The target was a DUF4296 domain-containing protein from Bacteroidota, possibly a single domain of it: MITFLALTGGCISEKSEDKQITANDSLISLMVDIHLTEARLMQIRARGDNADTFAERLYDSLFEYHNCTRSSYELKLKALTANPEEYIQTYDSVIARIEQLKK

The starting design was a 76-residue minibinder: MSDEEIAKAFEGGRLSKEAFRKLKEYVRELKNEKGMSNEEVLELFRKAIKNLPPFTRKVAIRLVESIIKQVEEDNQ

Computed backbone of the complex, before any changes:
């Protein structure tokens, strides 16, 4: 068991193993915010605006909010995408959390 | 697969099980039947997804790289 408490609410209590997440809760929360940000960027682009310039500012703010560097996230993303089946499962968790928030 | 179908498979940063199967079969076709190199396959996908948002594009290319690796392992 790993009890690294570097992230508030990111510590995983391994009391049950039936919902083991391949990525920790902080990674899922970050991916949720990135997903929502990308949806917003698609709306900006649909209006004919330059989404790429706006995207840079949004991502910088998002990474700062999560106490995460861009390079740290990209390393985790590289590990996650190394196995497409794992990526599919992880993203299902992202979508499920988004659906919960809409309630 | 057309460019539109490829872009739709990665839209929103999501990859479904069905899209994954289709993409893997397409990569197998490109490499095994058309004899494309890995870089040629990657460039085809880069062009197909150029209009997607930045992190979605990055994710898609890394997923394609992993799919290429799986196809290569299957060919052993």
């Amino acid at each position: 068991m790993i009890t690294f408490l570097a992230l508030t609410g990111g510590c995983i209590s391994e009391k049950s193993e039936d919902k083991q997440i391949t990525a920790n809760d902080s990674l899922i929360s970050l991916m949720v915010d990135i997903h929502l940000t990308e949806a917003r960027l698609m709306q900006i682009r649909a209006r004919g605006d330059n989404a790429d310039t706006f995207a840079e500012r949004l991502y910088d703010s998002l990474f700062e909010y999560h106490n995460c560097t861009r390079s740290s996230y990209e390393l985790k993303l590289k590990a996650l995408t190394a196995n497409p089946e794992e990526y599919i499962q992880t993203y299902d968790s992202v979508i499920a959390r988004i659906e919960q928030l809409k309630k | 697969m057309s460019d539109e179908e490829i872009a739709k498979a990665f839209e929103g940063g999501r990859l479904s099980k069905e899209a994954f199967r289709k993409l893997k079969e397409y990569v197998r076709e490109l490499k095994n039947e058309k004899g494309m190199s890995n870089e040629e396959v990657l460039e085809l996908f880069r062009k197909a997804i150029k209009n997607l948002p930045p992190f979605t594009r990055k994710v898609a290319i890394r997923l394609v790289e992993s799919i290429i690796k799986q196809v290569e392992e299957d060919n052993q």

The site lay on the target's helices. Binder helix 4 ran across it, from Phe55, among the target's Ile34, Tyr59, Phe63 and Tyr73, to Ser66, beside the target's Thr81, Ala82 and Pro84. A binder loop spanning Gly12 to Leu15 reached the target's His35, Tyr87, Ile88, Tyr91 and Asp92, while Phe20 added contact from binder helix 2.

A script chose each mutation and applied it to the current lead, the best design so far. All structures here were computed, and every outcome came from evaluating a modelled interface rather than from measurement.

## Step 1: Phe20Tyr

Changing phenylalanine 20 to tyrosine in helix 2 gave a predicted gain, and this design became the current lead. Both rings rested on the target's Pro84, Glu85 and Ile88. Elsewhere, binder Pro54 picked up target Tyr59, and binder Leu15 left target Tyr87. The added hydroxyl showed no hydrogen bond to the target, so the cause was unclear.

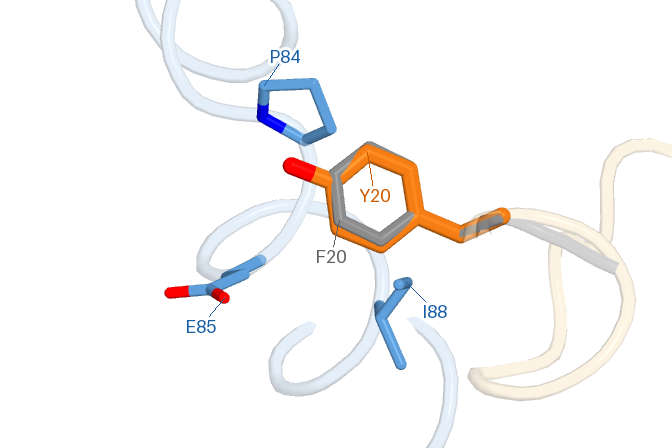
Phenylalanine 20 to tyrosine, with the old side chain in gray, the new one in orange, and target Pro84, Glu85 and Ile88 in blue. Here and below, any dashes link polar atoms that lie close in one sampled model; only those that persist from model to model count as bonds in the text.

## Step 2: Pro53Leu

Proline 53 to leucine, in the loop before helix 4, brought a predicted loss. Leucine kept proline's contacts with target Glu38 and Met42 and also reached Leu41 and Arg45. However, binder Phe55 lost its backbone hydrogen bond to Glu38, and binder Pro54 left target Tyr59. Proline's rigid ring may have held the start of the helix in place, which the extra packing could not replace.

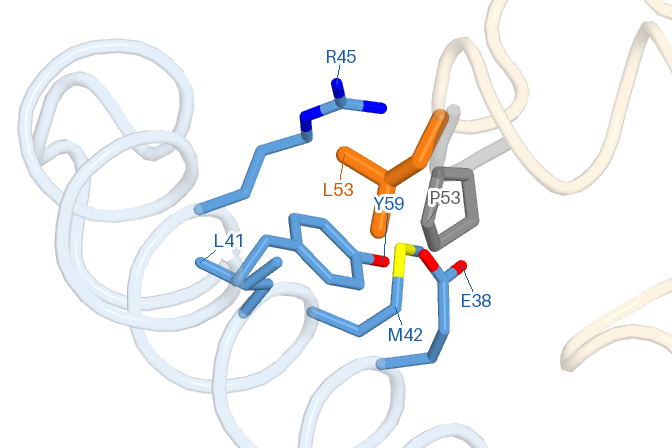
Proline 53 to leucine, with target Glu38, Leu41, Met42, Arg45 and Tyr59.

## Step 3: Leu52Val

A predicted loss followed from changing leucine 52 to valine in the same loop. Either side chain only grazed target Arg45, so direct contacts offered little explanation. The shorter, branched valine may have supported the binder's own loop less well.

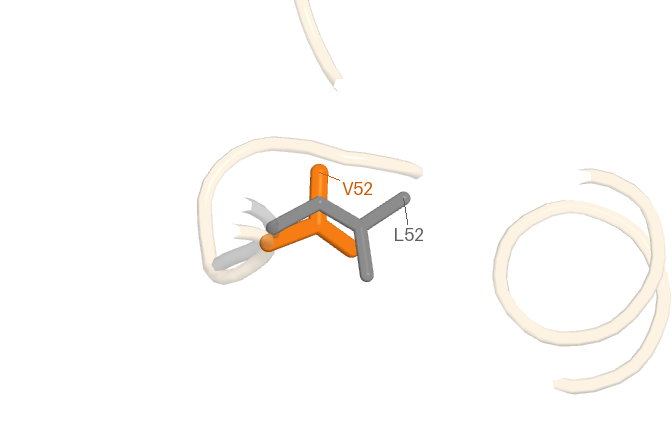
Leucine 52 to valine, with no target residue near enough to draw.

## Step 4: Gln70His

Glutamine 70 to histidine, toward the far end of helix 4, registered as a predicted loss. Histidine lay against target Pro84 just as glutamine had, and binder Phe55 even gained contact with target Leu77. Nothing in these contacts accounted for the drop.

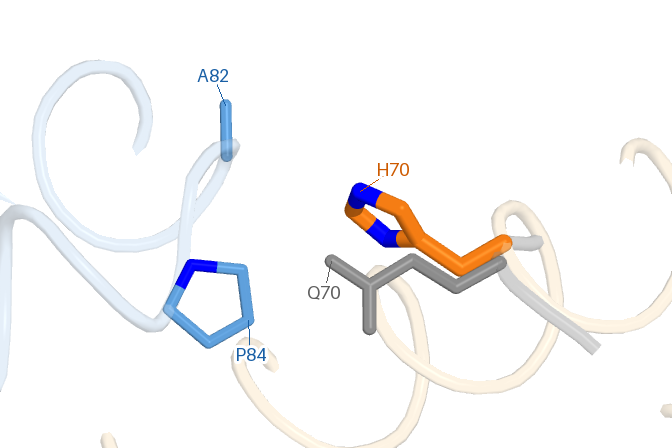
Glutamine 70 to histidine beside target Ala82 and Pro84.

## Step 5: Leu63Phe

Replacing leucine 63 with phenylalanine in the middle of helix 4 caused a large predicted loss. The ring met the same target residues, Thr81, Pro84 and Tyr87, but binder Leu15 and Tyr20 both came away from target Ile88, and Tyr20 also left Glu85. The space probably suited leucine closely, so that a bulkier ring pushed neighbouring parts of the binder off the surface.

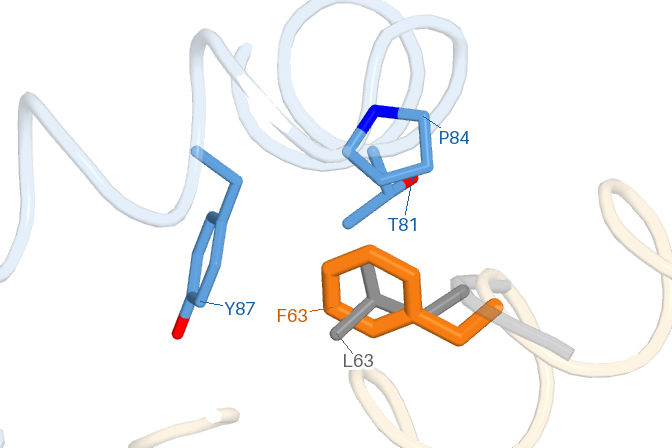
Leucine 63 to phenylalanine among target Thr81, Pro84 and Tyr87.

## Step 6: Asn51Gln

With asparagine 51 changed to glutamine, the result was a predicted loss. This loop residue had brushed target Met42 and Arg45, and glutamine brushed only Arg45. Binder Arg57 now sat near that same arginine, and binder Pro54 left target Tyr59. The longer side chain may have shifted the loop, bringing positive charges together.

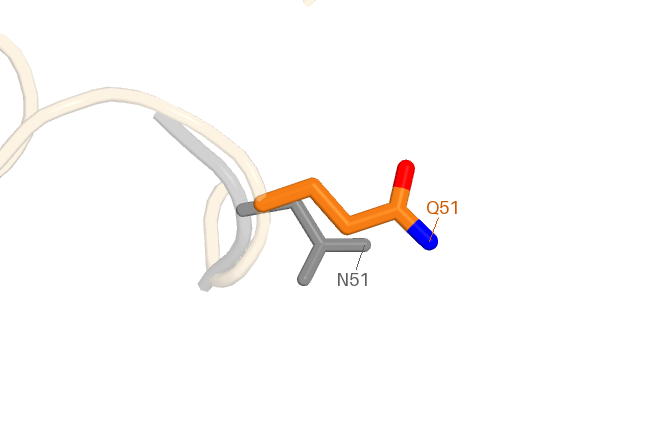
Asparagine 51 to glutamine, with no target residue within drawing range.

## Step 7: Ser16Asp

Serine 16 to aspartate, in the loop before helix 2, produced a predicted loss. Both residues made only glancing contact with target Ile88, and binder Leu15 regained target Tyr87. The interface gave no clear reason, though serine just ahead of a helix often helps shape the local backbone.

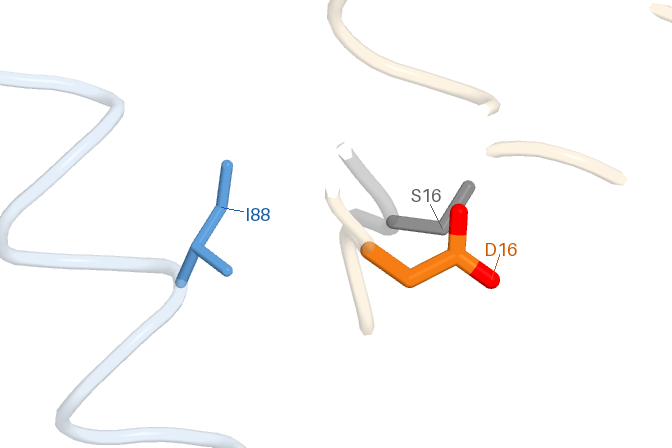
Serine 16 to aspartate near target Ile88.

## Step 8: Gln70Ala

Trimming glutamine 70 to alanine led to a predicted loss. Alanine had no steady contact with the target, giving up glutamine's packing on Pro84, and binder Pro54 slipped from target Tyr59. The missing contact may have contributed, but histidine had kept it and also fallen short, so reaching Pro84 was not enough.

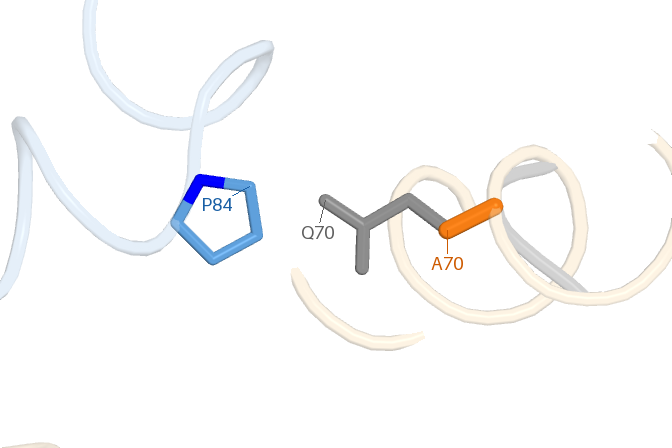
Glutamine 70 to alanine next to target Pro84.

## Step 9: Ile67Leu

The mutation of isoleucine 67 to leucine in helix 4 came out as a predicted loss. Isoleucine's faint contact with target Pro84 disappeared, and binder Arg14 left target Ile95, although binder Leu15 regained target Tyr87. Since these side chains are the same size, their branching may have mattered, perhaps for packing within the binder.

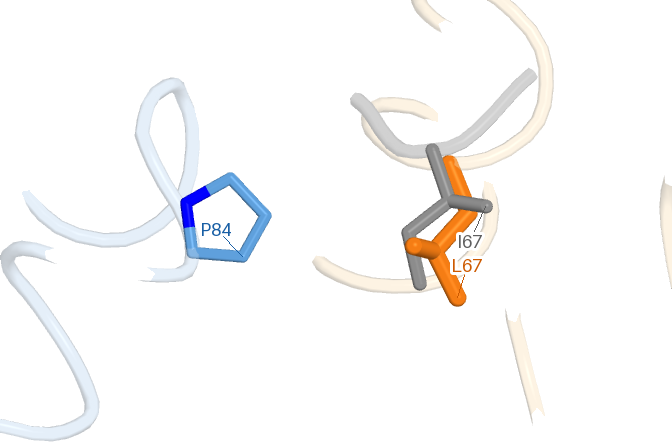
Isoleucine 67 to leucine near target Pro84.

## Step 10: Ser16Gly

Changing serine 16 to glycine meant a predicted loss. The marginal contact with target Ile88 remained, while binder Arg14 and Pro54 came off target Ile95 and Tyr59, respectively. With both aspartate and glycine faring worse, serine's small, neutral hydroxyl may have helped organize this loop.

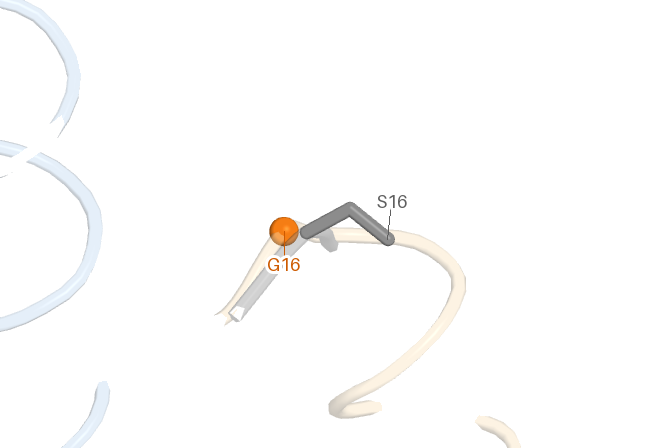
Serine 16 to glycine, with no target residue close enough to appear.

## Step 11: Thr56Ser

Threonine 56 to serine, early in helix 4, yielded a predicted loss. Serine preserved the backbone and side-chain hydrogen bonds to target Glu38. Next door, however, binder Phe55 left target Phe63 while gaining packing against Glu38 and Leu77, and binder Pro54 left target Tyr59. Threonine's methyl group may have helped position these neighbours.

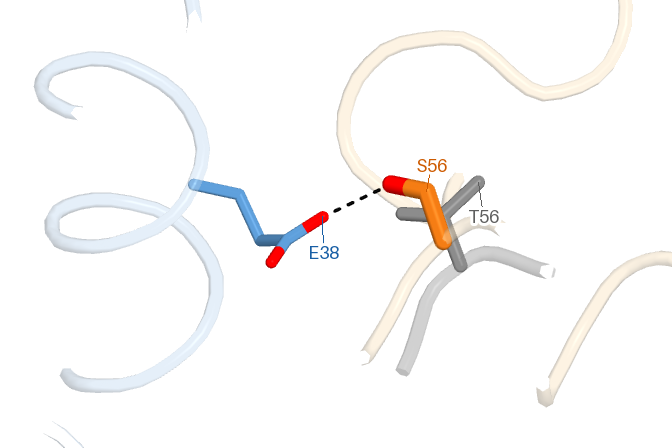
Threonine 56 to serine at target Glu38.

## Step 12: Tyr20Ile

Swapping tyrosine 20 for isoleucine left the prediction essentially unchanged, and tyrosine stayed. Isoleucine still covered target Pro84 and Ile88 but no longer reached Glu85, and binder Leu15 lost its contact with Ile88. An aromatic ring was apparently not essential here.

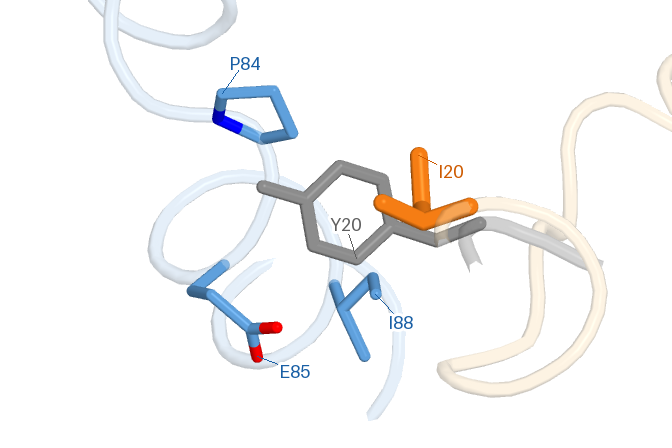
Tyrosine 20 to isoleucine, with target Pro84, Glu85 and Ile88.

## Step 13: Arg62Leu

Arginine 62 to leucine in helix 4 delivered a predicted gain and joined Tyr20 in the current lead. Arginine had lain against target Lys78 and Thr81; leucine kept those contacts and added Leu77. It plausibly helped both by extending the hydrophobic packing and by removing a positive charge from beside the target's lysine.

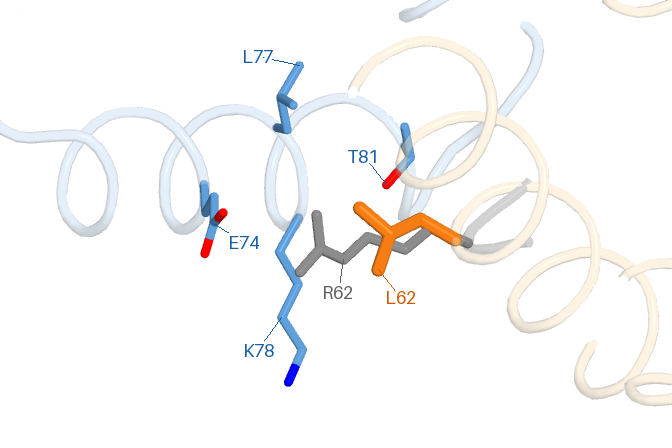
Arginine 62 to leucine, with target Glu74, Leu77, Lys78 and Thr81.

## Step 14: Leu63Tyr

A large predicted loss came from changing leucine 63 to tyrosine. Tyrosine formed a hydrogen bond to the backbone of target Pro84 and still packed against Pro84 and Tyr87. It gave up target Thr81, however, and binder Leu15 again left target Ile88. As with phenylalanine, the ring seemed too bulky, and a new hydrogen bond did not compensate.

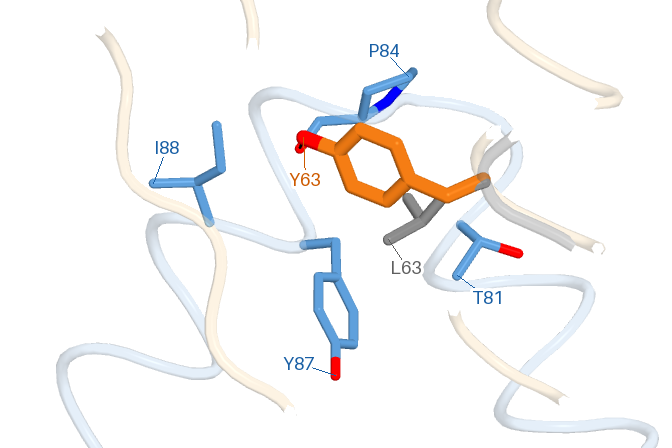
Leucine 63 to tyrosine among target Thr81, Pro84, Tyr87 and Ile88.

## Step 15: Thr56Ser

Threonine 56 to serine, now made in the lead carrying Leu62, resulted in a large predicted loss. The hydrogen bonds to target Glu38 survived again, but binder Phe55 lost both Tyr59 and Phe63 of the target, and binder Arg14 left target Ile95. In both backgrounds, removing the methyl group disturbed the adjacent ring, suggesting that threonine supplied shape as well as a hydroxyl.

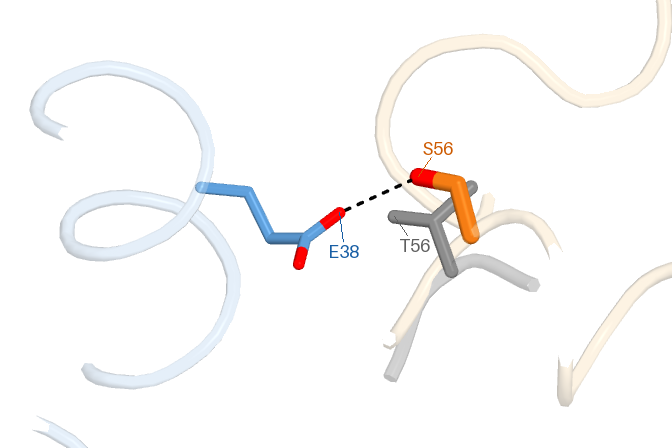
Threonine 56 to serine in the Leu62 design, beside target Glu38.

## Step 16: Asn51Asp

Asparagine 51 to aspartate made no appreciable difference to the prediction, so asparagine was kept. In the current lead, its backbone hydrogen-bonded to target Arg45, whereas aspartate only skimmed Met42 and Arg45 and formed no salt bridge. Set beside the glutamine result, this hinted that side-chain length mattered more than charge.

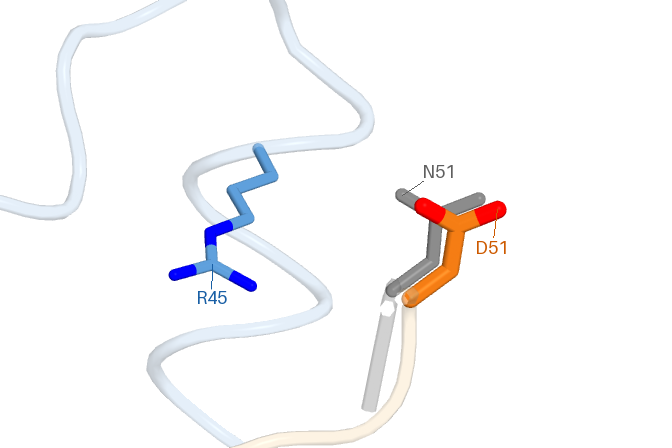
Asparagine 51 to aspartate near target Arg45.

## Step 17: Ser66Tyr

Enlarging serine 66 to tyrosine in helix 4 incurred a large predicted loss. Tyrosine still touched target Ala82 and Pro84 but lacked serine's hydrogen bond to the backbone of target Thr81. Binder Tyr20 also came away from target Glu85 and Ile88. The helix probably passed too close to the target here to accommodate a ring.

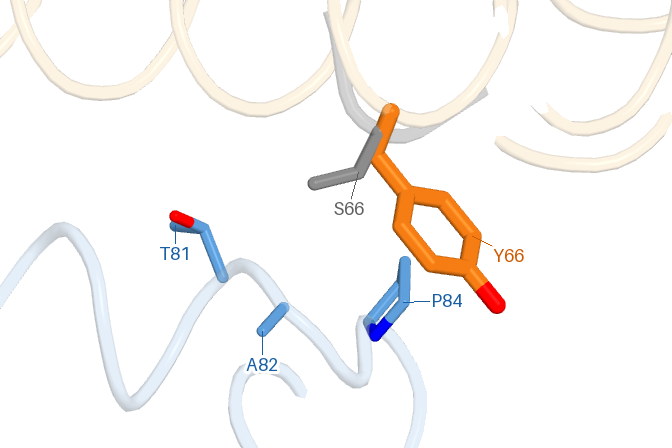
Serine 66 to tyrosine against target Thr81, Ala82 and Pro84.

## Step 18: Phe55Tyr

Phenylalanine 55 to tyrosine, near the start of helix 4, gave a predicted gain and entered the current lead. Tyrosine retained the packing against target Ile34, Glu38, Tyr59, Phe63 and Tyr73, plus the backbone hydrogen bond to Glu38, while dropping a contact with target Arg70. The pocket evidently accepted the hydroxyl, but no new bond appeared to explain the gain.

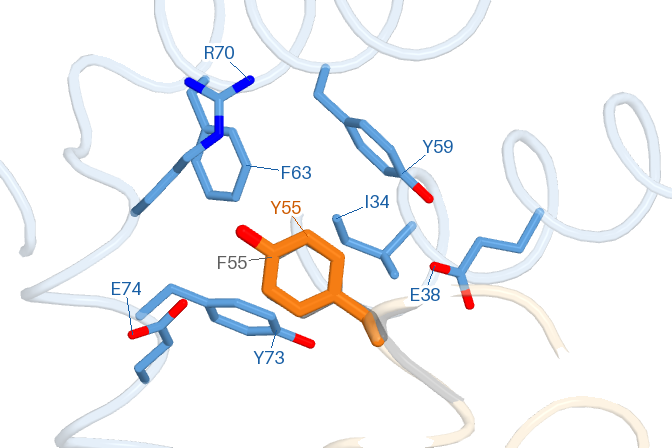
Phenylalanine 55 to tyrosine, with target Ile34, Glu38, Tyr59, Phe63, Arg70, Tyr73 and Glu74.

## Step 19: Tyr20Glu

The prediction held roughly level when tyrosine 20 was changed to glutamate, and tyrosine remained. Like isoleucine, glutamate packed against target Pro84 and Ile88 without touching Glu85. Its methylene groups may have supplied enough nonpolar surface, with the charge pointing toward solvent.

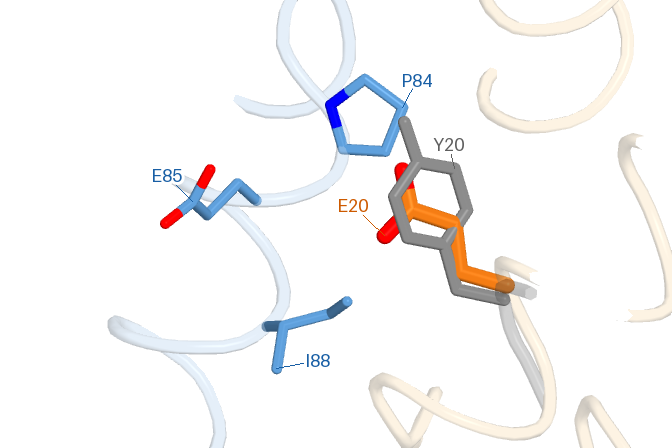
Tyrosine 20 to glutamate, with target Pro84, Glu85 and Ile88.

## The resulting design

The best design came from step 18 and combined phenylalanine 20 to tyrosine, arginine 62 to leucine and phenylalanine 55 to tyrosine. It showed a large predicted gain over the start, with a confidently modelled interface.

Its sequence was: MSDEEIAKAFEGGRLSKEAYRKLKEYVRELKNEKGMSNEEVLELFRKAIKNLPPYTRKVAILLVESIIKQVEEDNQ

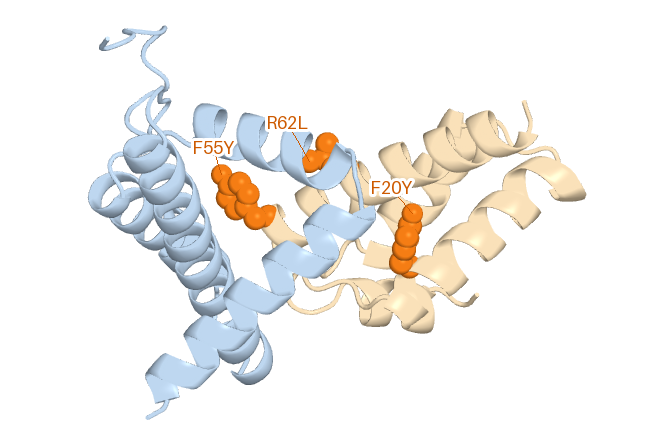
The final complex, with the target in pale blue, the binder in pale orange and the side chains that differ from the start as orange spheres.

## What this target wants from a binder

The predictions favored a closely fitted helix 4. At binder position 55, that meant an aromatic ring, preferably tyrosine, among target Ile34, Tyr59, Phe63 and Tyr73, supported by proline at 53 and by threonine at 56 bonding to target Glu38. Further along, they favored leucine at 62 over target Leu77, leucine at 63 against target Thr81, Pro84 and Tyr87, and a small serine at 66 bonding to the Thr81 backbone.

Other binder contacts persisted but were never tested by mutation. The backbones of Gly12 and Gly13 hydrogen-bonded to target His35, Tyr87 and Tyr91, Arg14 and Lys58 formed salt bridges with target Asp92 and Glu74, respectively, and Val59 packed against target Leu77 and Tyr87.

Binder position 20 was more forgiving: tyrosine beat phenylalanine, but isoleucine and glutamate did about as well as tyrosine. Position 51 accepted asparagine or aspartate better than glutamine.

The predictions argued most strongly against aromatic rings at binder positions 63 and 66, and against serine at 56. They also favored keeping the binder's Ser16, Leu52, Ile67 and Gln70, despite their modest contact with the target. An extra contact or hydrogen bond tended not to pay when the neighbouring residues lost their fit.